Researcher: The target is a peptidyl-prolyl cis-trans isomerase: MSSVVKMGDTVKLHYKAKAADLIIFDSSSQMDPLVFTVGDGQILPAFENALIGMKAGDKKIINLQSEEAFGPYIEELITTVDKSELPPSLEIEKEQQLQIQQPDGQILLVKVVDITDKDITFDANHPLAGKDIEFDIHLLAIV

The starting binder is an antibody Fv: VH: QVQLQQSGPGLVKPSGTLSLTCAVSGASITGDYFWSWVRQSPGRGLEWIGGIYSRGNTLYSPSLKSRVTMSVDQPKNQFSLHLTSVTAADTAVYYCARVKYYTVYWGQGTLVTVSS VL: DIQLTQSPSSLSVSVGDRVTITCRASQAVKLFTAWYQQKPGKAPKLLLYAASFLDSGVPSRFSGSGSGTDFTLTISSLQPEDFATYYCQHGYLRWFFGGGTKVEIK

Predicted structure:
Amino acid sequence: MSSVVKMGDTVKLHYKAKAADLIIFDSSSQMDPLVFTVGDGQILPAFENALIGMKAGDKKIINLQSEEAFGPYIEELITTVDKSELPPSLEIEKEQQLQIQQPDGQILLVKVVDITDKDITFDANHPLAGKDIEFDIHLLAIV
Amino acid sequence: QVQLQQSGPGLVKPSGTLSLTCAVSGASITGDYFWSWVRQSPGRGLEWIGGIYSRGNTLYSPSLKSRVTMSVDQPKNQFSLHLTSVTAADTAVYYCARVKYYTVYWGQGTLVTVSS
Amino acid sequence: DIQLTQSPSSLSVSVGDRVTITCRASQAVKLFTAWYQQKPGKAPKLLLYAASFLDSGVPSRFSGSGSGTDFTLTISSLQPEDFATYYCQHGYLRWFFGGGTKVEIK
Repeated sequence: MSSVVKMGDTVKLHYKAKAADLIIFDSSSQMDPLVFTVGDGQILPAFENALIGMKAGDKKIINLQSEEAFGPYIEELITTVDKSELPPSLEIEKEQQLQIQQPDGQILLVKVVDITDKDITFDANHPLAGKDIEFDIHLLAIV
Repeated sequence: QVQLQQSGPGLVKPSGTLSLTCAVSGASITGDYFWSWVRQSPGRGLEWIGGIYSRGNTLYSPSLKSRVTMSVDQPKNQFSLHLTSVTAADTAVYYCARVKYYTVYWGQGTLVTVSS
Repeated sequence: DIQLTQSPSSLSVSVGDRVTITCRASQAVKLFTAWYQQKPGKAPKLLLYAASFLDSGVPSRFSGSGSGTDFTLTISSLQPEDFATYYCQHGYLRWFFGGGTKVEIK
């Protein structure tokens, strides 16, 4: 009878995490595997659920949709401004990241997503919004 | 737009029950959010207590699990914390929070003092 | 359980100084490692999530990095509004916090 991961089990594993525009976002080291109890809330629910039924030594690649990871792309964080509202010396290119000082003195990090003759469109979504995360998992042990 | 407003007694007697309520405006309590409680004391800093989904699923800190209950009142758009058998070690500022993804909305904090 | 050890526990610094705060976790997943700023009488404010991504409205003088279980928060040139207590945090729903680092005016 083989032992398989169940809810409430403590597991030891290695992982690699990739996002769409990153090669590897995060990984465990060979000397420092991740140890946690399934269902404990430390890690994303979709990651924990993917472990259910695995045996020690198993490897698995899973893809978490954005709704299971960093959340959706938020359209309300996209803003279009007239070029005349920006410093005339500012050189702006598509896909460029900029810091915009708001009236209250706070600085907003945005990406230029469109440039027309009159307007510039900025995106204030975080870099992983709307992106799927791939996890490469190697279960070492059920403790 | 989303606001969490805390209420509840600021003074609780030893061995009594600490009870706090967090009223939610700008969002529905029945949304797919984790409704969480965190406390802060000079000796322990920030400490997660637990949280609840509107459908009743709970997750509690193991160190507090035996003394904690949480509930959601859907008609009132509120969620609540009850901590029993309190001692001076439970004196802290208590915060409620709404959690989803990387986004967290915090209540204003409520100082609760456990004293005779 | 995850233990987060922050160092130093306090700093006495001047405006314009470079500040580095470290957090050592017994284990960590970068994706669920965050930094918070807290001023007296206020709730914590998220600065960085996933170890290094700035939350909206956080100035670029704040930066974060992580390698394995060692995480840092850096303020490149301290401003008057940055005198506060800083916490590292790990976990998605179940949260673990470091002990805090109080950054005070010298």

Where do they meet?

Modeller: Numbering is sequential along each chain; binder residues carry VH or VL, and unprefixed ones are the target's. CDR-L1 lies against aromatic residues including Y15, F25, F70 and F135. CDR-L3 follows the loop from D40 to L44, with backbone hydrogen bonds to G41 and Q42, while CDR-H3 reaches E67, P72 and H126. Every structure and effect here is computed, and none is measured.

Researcher: What happens with VL K30→M in CDR-L1 and VL L93→R in CDR-L3?

Modeller: The pair is predicted to stabilize the complex and becomes the incumbent, the design that new variants are built on and compared with. VL K30 rests on F25 and D26, with a backbone hydrogen bond to D26. In a shifted pose, methionine instead sits among Y15, I43, F47 and F135, hydrophobic surroundings that plausibly suit a flexible, uncharged side chain. VL R93 keeps the backbone bond to G41 but loses leucine's packing there. This variant alone cannot divide the credit.

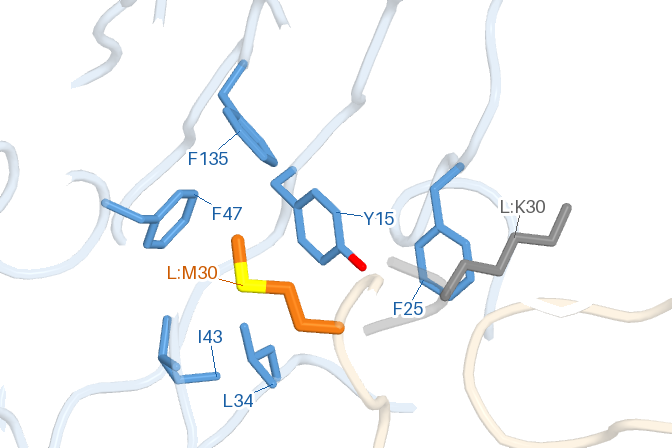
VL K30→M near target Y15, I43, F47 and F135, with the old binder laid onto the new pose, the old side chain gray, the new one orange and target residues blue. Each close-up shows one of several predicted models, with close polar atoms joined by dashes; the text follows the consensus of the predictions, so the two can differ.

Researcher: And VL Y49→S, in the framework, with VL R93→T?

Modeller: The prediction is essentially unchanged, so the incumbent stays. Serine preserves the hydrogen bond to H126 without the ring's packing, and threonine both bonds to and rests against G41. As the pose moves, CDR-L2 gains contacts with I24 and L128, while VL R94 loses its salt bridge to D40. Gains and losses may cancel.

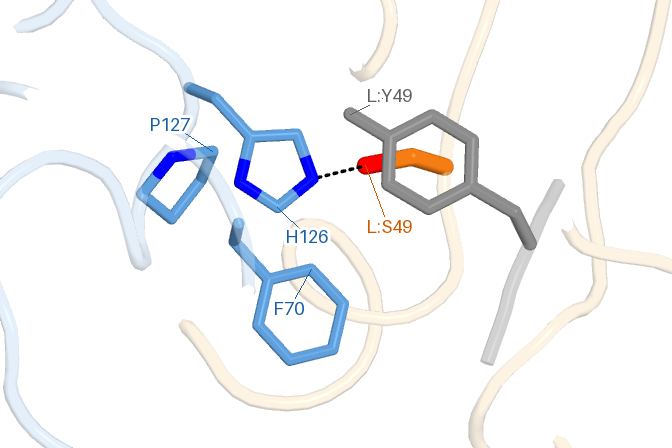
VL Y49→S with target F70, H126 and P127.

Researcher: What about VH Y102→F in CDR-H3?

Modeller: It comes out level and is not kept. Without its hydroxyl, the ring lies against F70 instead of H126, which suggests that the hydroxyl adds little here.

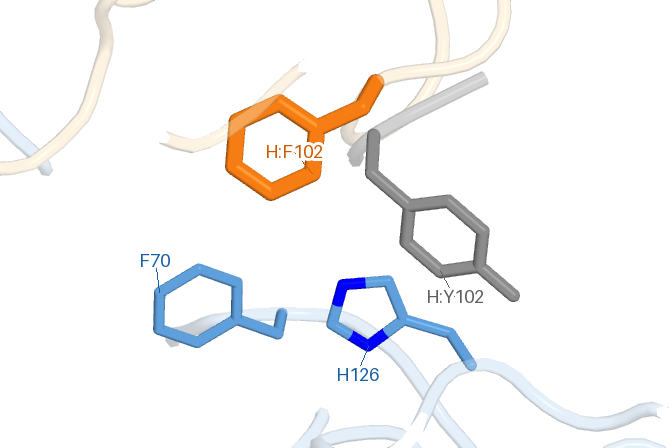
VH Y102→F beside target F70 and H126.

Researcher: How does VH Y101→H, in the same loop, fare with VL M30→I?

Modeller: This variant comes out behind in the prediction. VH Y101 hydrogen-bonds to the E67 backbone and lies along E67, F70, G71 and P72, whereas histidine contacts only E68. In the altered pose, isoleucine retains Y15 and F135 but misses I43 and F47. Both replacements have less reach, and either could account for the loss.

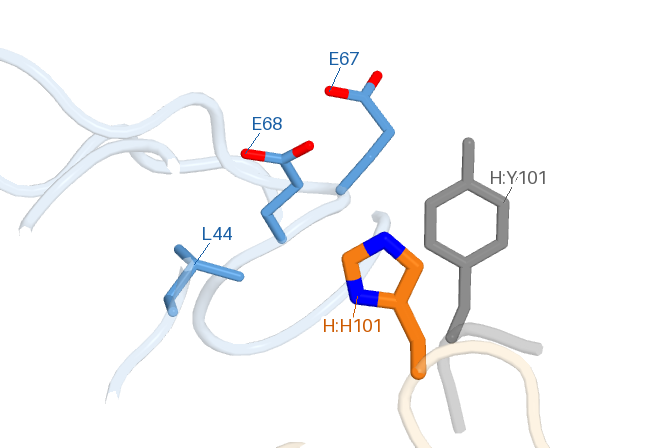
VH Y101→H near target L44, E67 and E68, with the old binder superposed on the new pose.

Researcher: Take VL L31→I in CDR-L1 with VL F96→L in CDR-L3.

Modeller: Together they are expected to hurt. VL L31 touches I24, F25 and F70, but isoleucine, which branches closer to the backbone, keeps only F25. Leucine at VL 96 gives up the ring's contact with Q42. Thinner packing is a likely cause, though the two mutations are not separated.

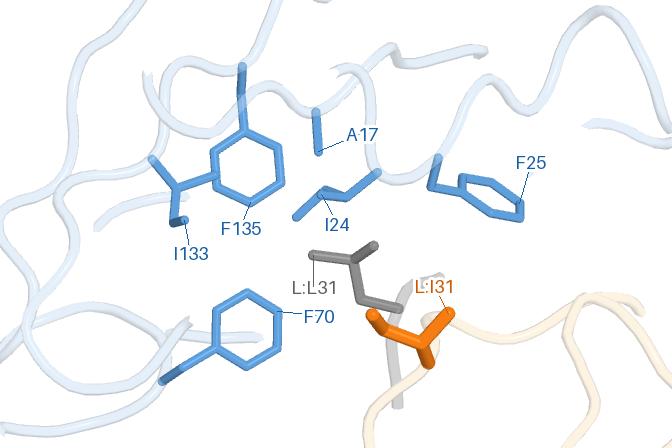
VL L31→I among target I24, F25, F70 and F135.

Researcher: What of VH Y101→R with VL Q27→H in CDR-L1?

Modeller: The predicted effect is neutral, and the incumbent holds. Arginine maintains the bond to the E67 backbone, although its packing shrinks to G71. Histidine stays against V35 but loses glutamine's hydrogen bond to that backbone, and the pose shifts. A long hydrogen-bond donor may be able to stand in for tyrosine at VH 101.

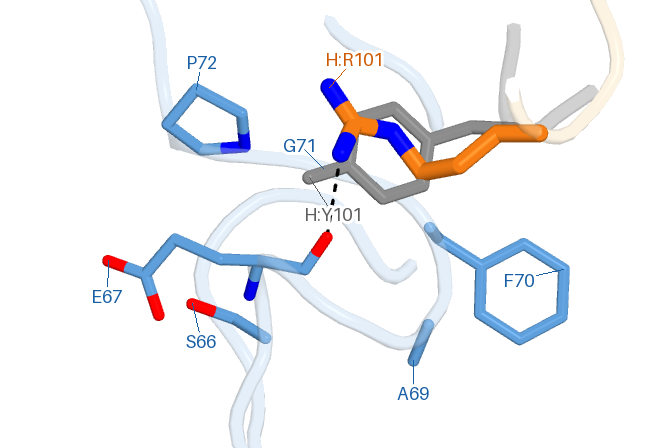
VH Y101→R alongside target E67, F70, G71 and P72.

Researcher: And VL F96→P by itself?

Modeller: It is predicted to destabilize the complex severely. Phenylalanine leans on Q42, but the proline variant cannot be placed reliably, so there are no new contacts to read. Proline restricts the backbone and removes an amide hydrogen, which could distort CDR-L3.

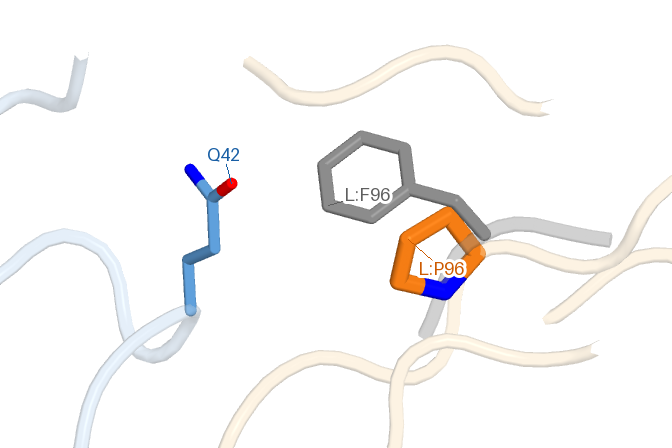
VL F96→P near target Q42, with the variant laid onto the earlier design's pose.

Researcher: How about VL Y49→H with VL F96→I?

Modeller: That variant ties in the prediction and is set aside. The pose adjusts, histidine touches H126 without tyrosine's hydrogen bond, and isoleucine has no lasting contact with the target. The ring against Q42 thus looks dispensable, pointing to backbone geometry as proline's problem.

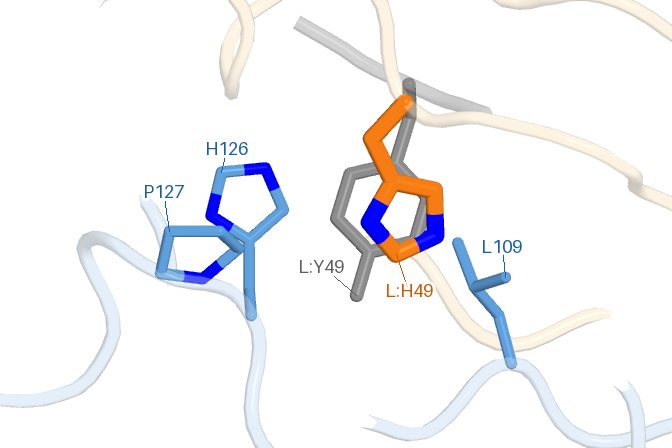
VL Y49→H with target L109, H126 and P127, the old binder overlaid on the new pose.

Researcher: What does VL G91→D do in CDR-L3?

Modeller: The predicted effect is strongly negative. Glycine only grazes Q42, yet with aspartate no dependable pose emerges. The neighbouring VL 92 to 94 stretch bonds to the target's backbone, and added bulk or charge might disturb that arrangement.

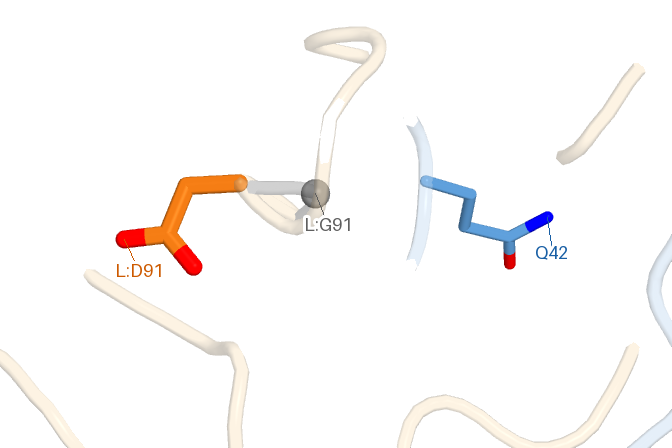
VL G91→D beside target Q42, with the variant placed on the earlier design's pose.

Researcher: And the uncharged VL G91→T?

Modeller: It too comes out far behind in the prediction, trading glycine's faint contact with Q42 for an uncertain pose. Charge alone therefore cannot explain both results. More likely the loop needs glycine's small size or its unusual backbone angles.

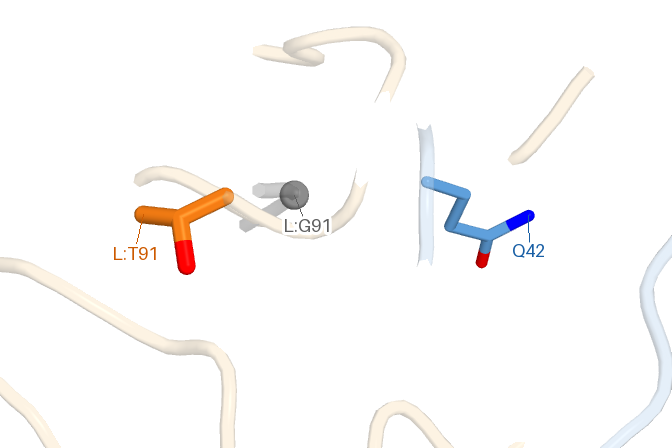
VL G91→T beside target Q42, with the variant overlaid on the earlier design's pose.

Researcher: What follows from VH Y101→W with VL M30→Y?

Modeller: They are expected to hurt a great deal. Tryptophan loses the E67 hydrogen bond and merely brushes E68, A69 and F70. Tyrosine at VL 30 rests on F25, away from methionine's hydrophobic cluster. The pose shifts, and the salt bridge from VL R94 to D40 disappears. Either ring may be too bulky for its place.

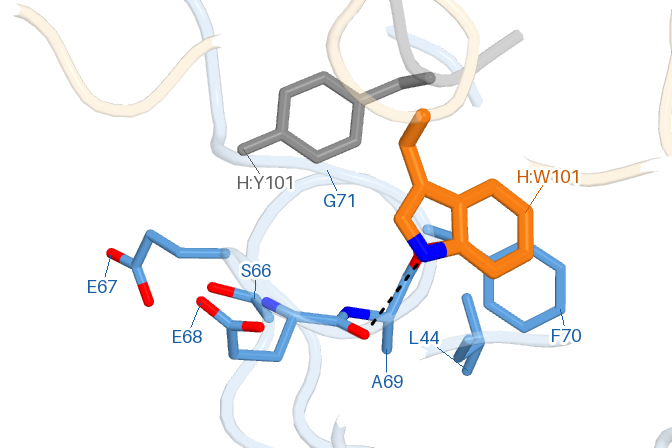
VH Y101→W near target E67, E68, A69 and F70.

Researcher: And VL L31→F alone?

Modeller: It comes out ahead in the prediction and becomes the incumbent. With a shift in pose, phenylalanine keeps leucine's contacts with I24, F25 and F70 and adds Y15 and F135. A broad, flat ring probably fills this aromatic patch more fully than an aliphatic side chain.

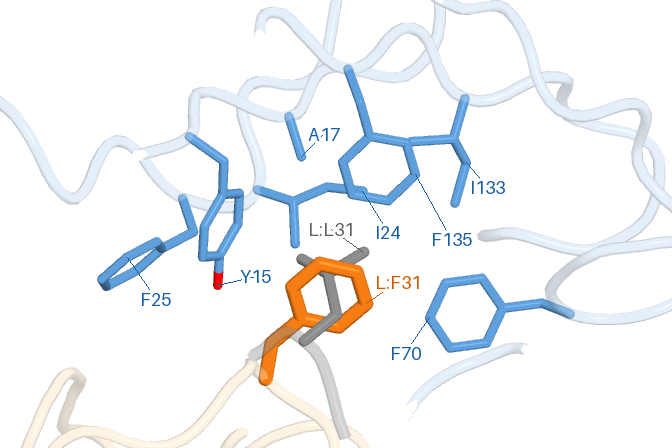
VL L31→F among target Y15, I24, F25, F70 and F135.

Researcher: What about VH K100→Y with VH Y102→F, both in CDR-H3?

Modeller: The predicted effect is positive, and both mutations carry forward. Lysine has no persistent target contact, and its replacement only skims P72. VH 102 lies against F70 before and after. Elsewhere, VH Y101 gains A69 and VL F32 gains I43, so the benefit may be indirect. VH Y102→F is neutral by itself on the earlier incumbent, but that different background does not establish VH Y100 as the cause.

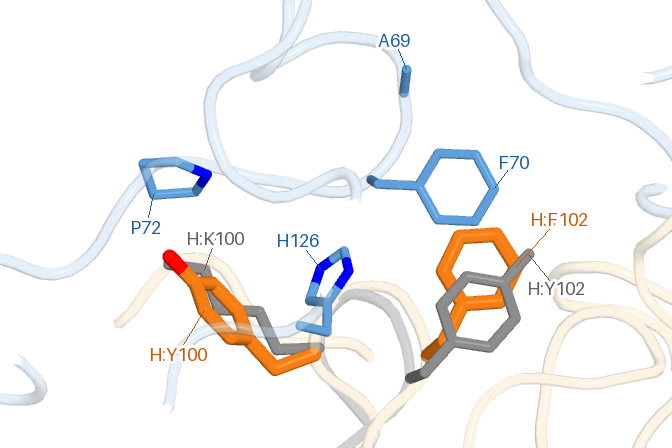
VH K100→Y and VH Y102→F with target A69, F70, P72 and H126.

Researcher: How does VL D55→Q in CDR-L2 compare?

Modeller: It is expected neither to help nor to hurt, and is not adopted. Neither side chain engages the target consistently, which fits the indifference to removing this charge.

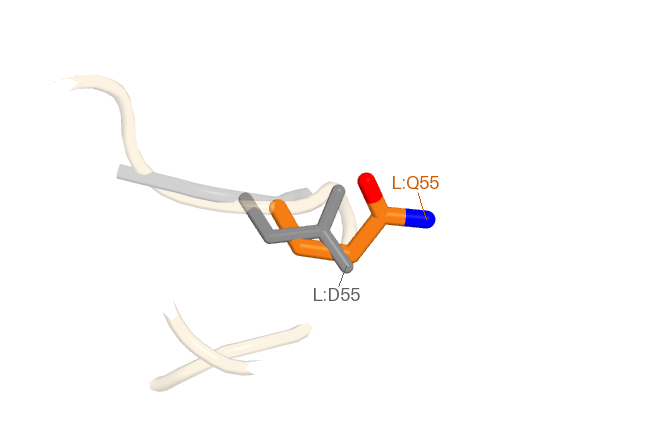
VL D55→Q, with no target residue close enough to draw.

Researcher: And VL G91→Q with VL R93→Q?

Modeller: The pair is predicted to destabilize the complex greatly. VL 91 loses its light touch on Q42, and VL 93 goes from a backbone hydrogen bond with G41 to a glancing contact. In the shifted pose, CDR-L1 loses its bond to V35 and contacts with D32 and I43, although VH Y100 settles against P72 and I74. Given the single substitutions at VL 91, losing glycine is the likelier cause.

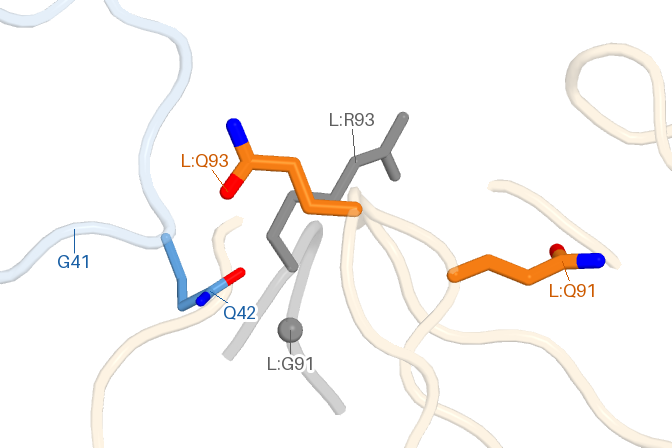
VL G91→Q and VL R93→Q near target G41 and Q42.

Researcher: What does VL F96→M give?

Modeller: No appreciable predicted change, so the incumbent remains. Phenylalanine now scarcely reaches Q42, and methionine makes no sustained contact. Again the position seems able to do without a ring.

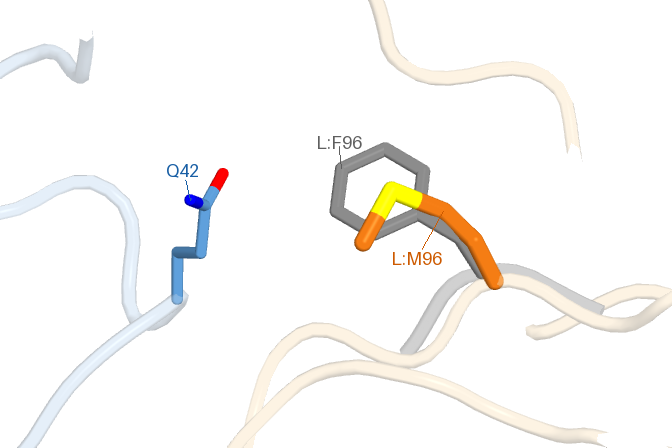
VL F96→M with target Q42.

Researcher: And VL M30→K, restoring the starting residue?

Modeller: The reversal is expected to hurt, so methionine stays. It nestles against Y15, L34, I43, F47 and F135, whereas lysine lies against D26. The pose moves, and VL G57 loses its backbone bond to I107. This variant isolates VL 30 and supports the inference that a charged tip is poorly suited to the hydrophobic cluster.

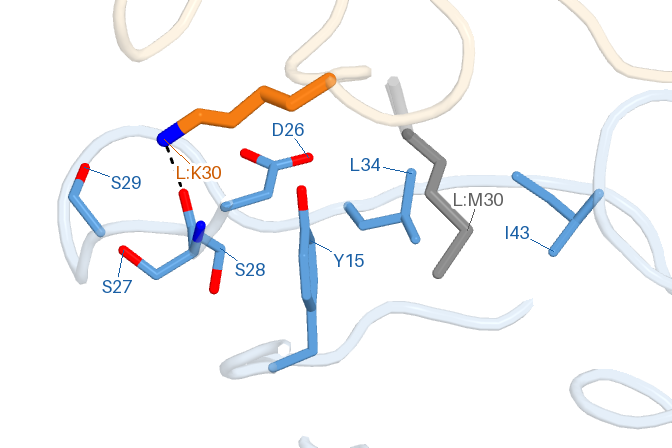
VL M30→K near target Y15, D26, L34 and I43.

Researcher: Which design is best overall?

Modeller: The one carrying VL K30→M, VL L31→F, VL L93→R, VH K100→Y and VH Y102→F. It comes out far ahead of the start in the prediction, with a confidently modelled interface: VH: QVQLQQSGPGLVKPSGTLSLTCAVSGASITGDYFWSWVRQSPGRGLEWIGGIYSRGNTLYSPSLKSRVTMSVDQPKNQFSLHLTSVTAADTAVYYCARVYYFTVYWGQGTLVTVSS VL: DIQLTQSPSSLSVSVGDRVTITCRASQAVMFFTAWYQQKPGKAPKLLLYAASFLDSGVPSRFSGSGSGTDFTLTISSLQPEDFATYYCQHGYRRWFFGGGTKVEIK

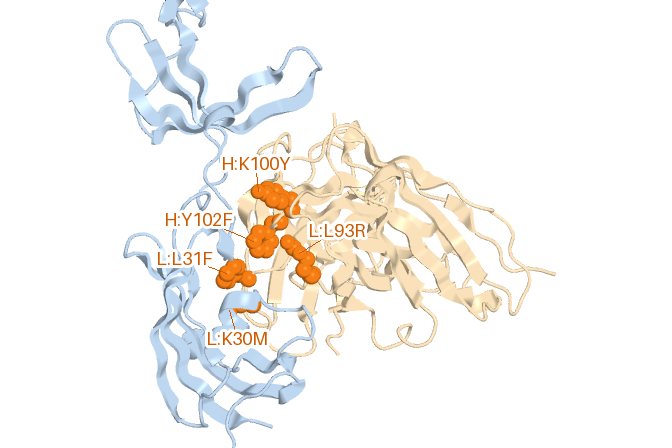
The whole final complex, with the target pale blue, the binder pale orange and side chains that differ from the start as orange spheres.

Researcher: What does this target want from a binder?

Modeller: The predictions favor hydrophobic CDR-L1 side chains of particular shapes: flexible methionine at VL 30, reaching I43 and F47, and phenylalanine at VL 31, which ends up against F70 and F135. In CDR-H3 they favor a long donor at VH 101 for the E67 backbone, with tyrosine also covering A69 through P72, and the combination of VH Y100 and VH F102 around it.

In CDR-L3, the favored designs keep glycine at VL 91, backbone bonds from VL 92 to 94 onto G41 and Q42, and the salt bridge between VL R94 and D40. VL 49, 55, 93 and 96 appear more tolerant. The predictions argue against replacing VL G91, or placing proline at VL 96 or lysine at VL 30. Isoleucine or tyrosine at VL 30, isoleucine at VL 31, and histidine or tryptophan at VH 101 are also suspect, though each appears only alongside another mutation.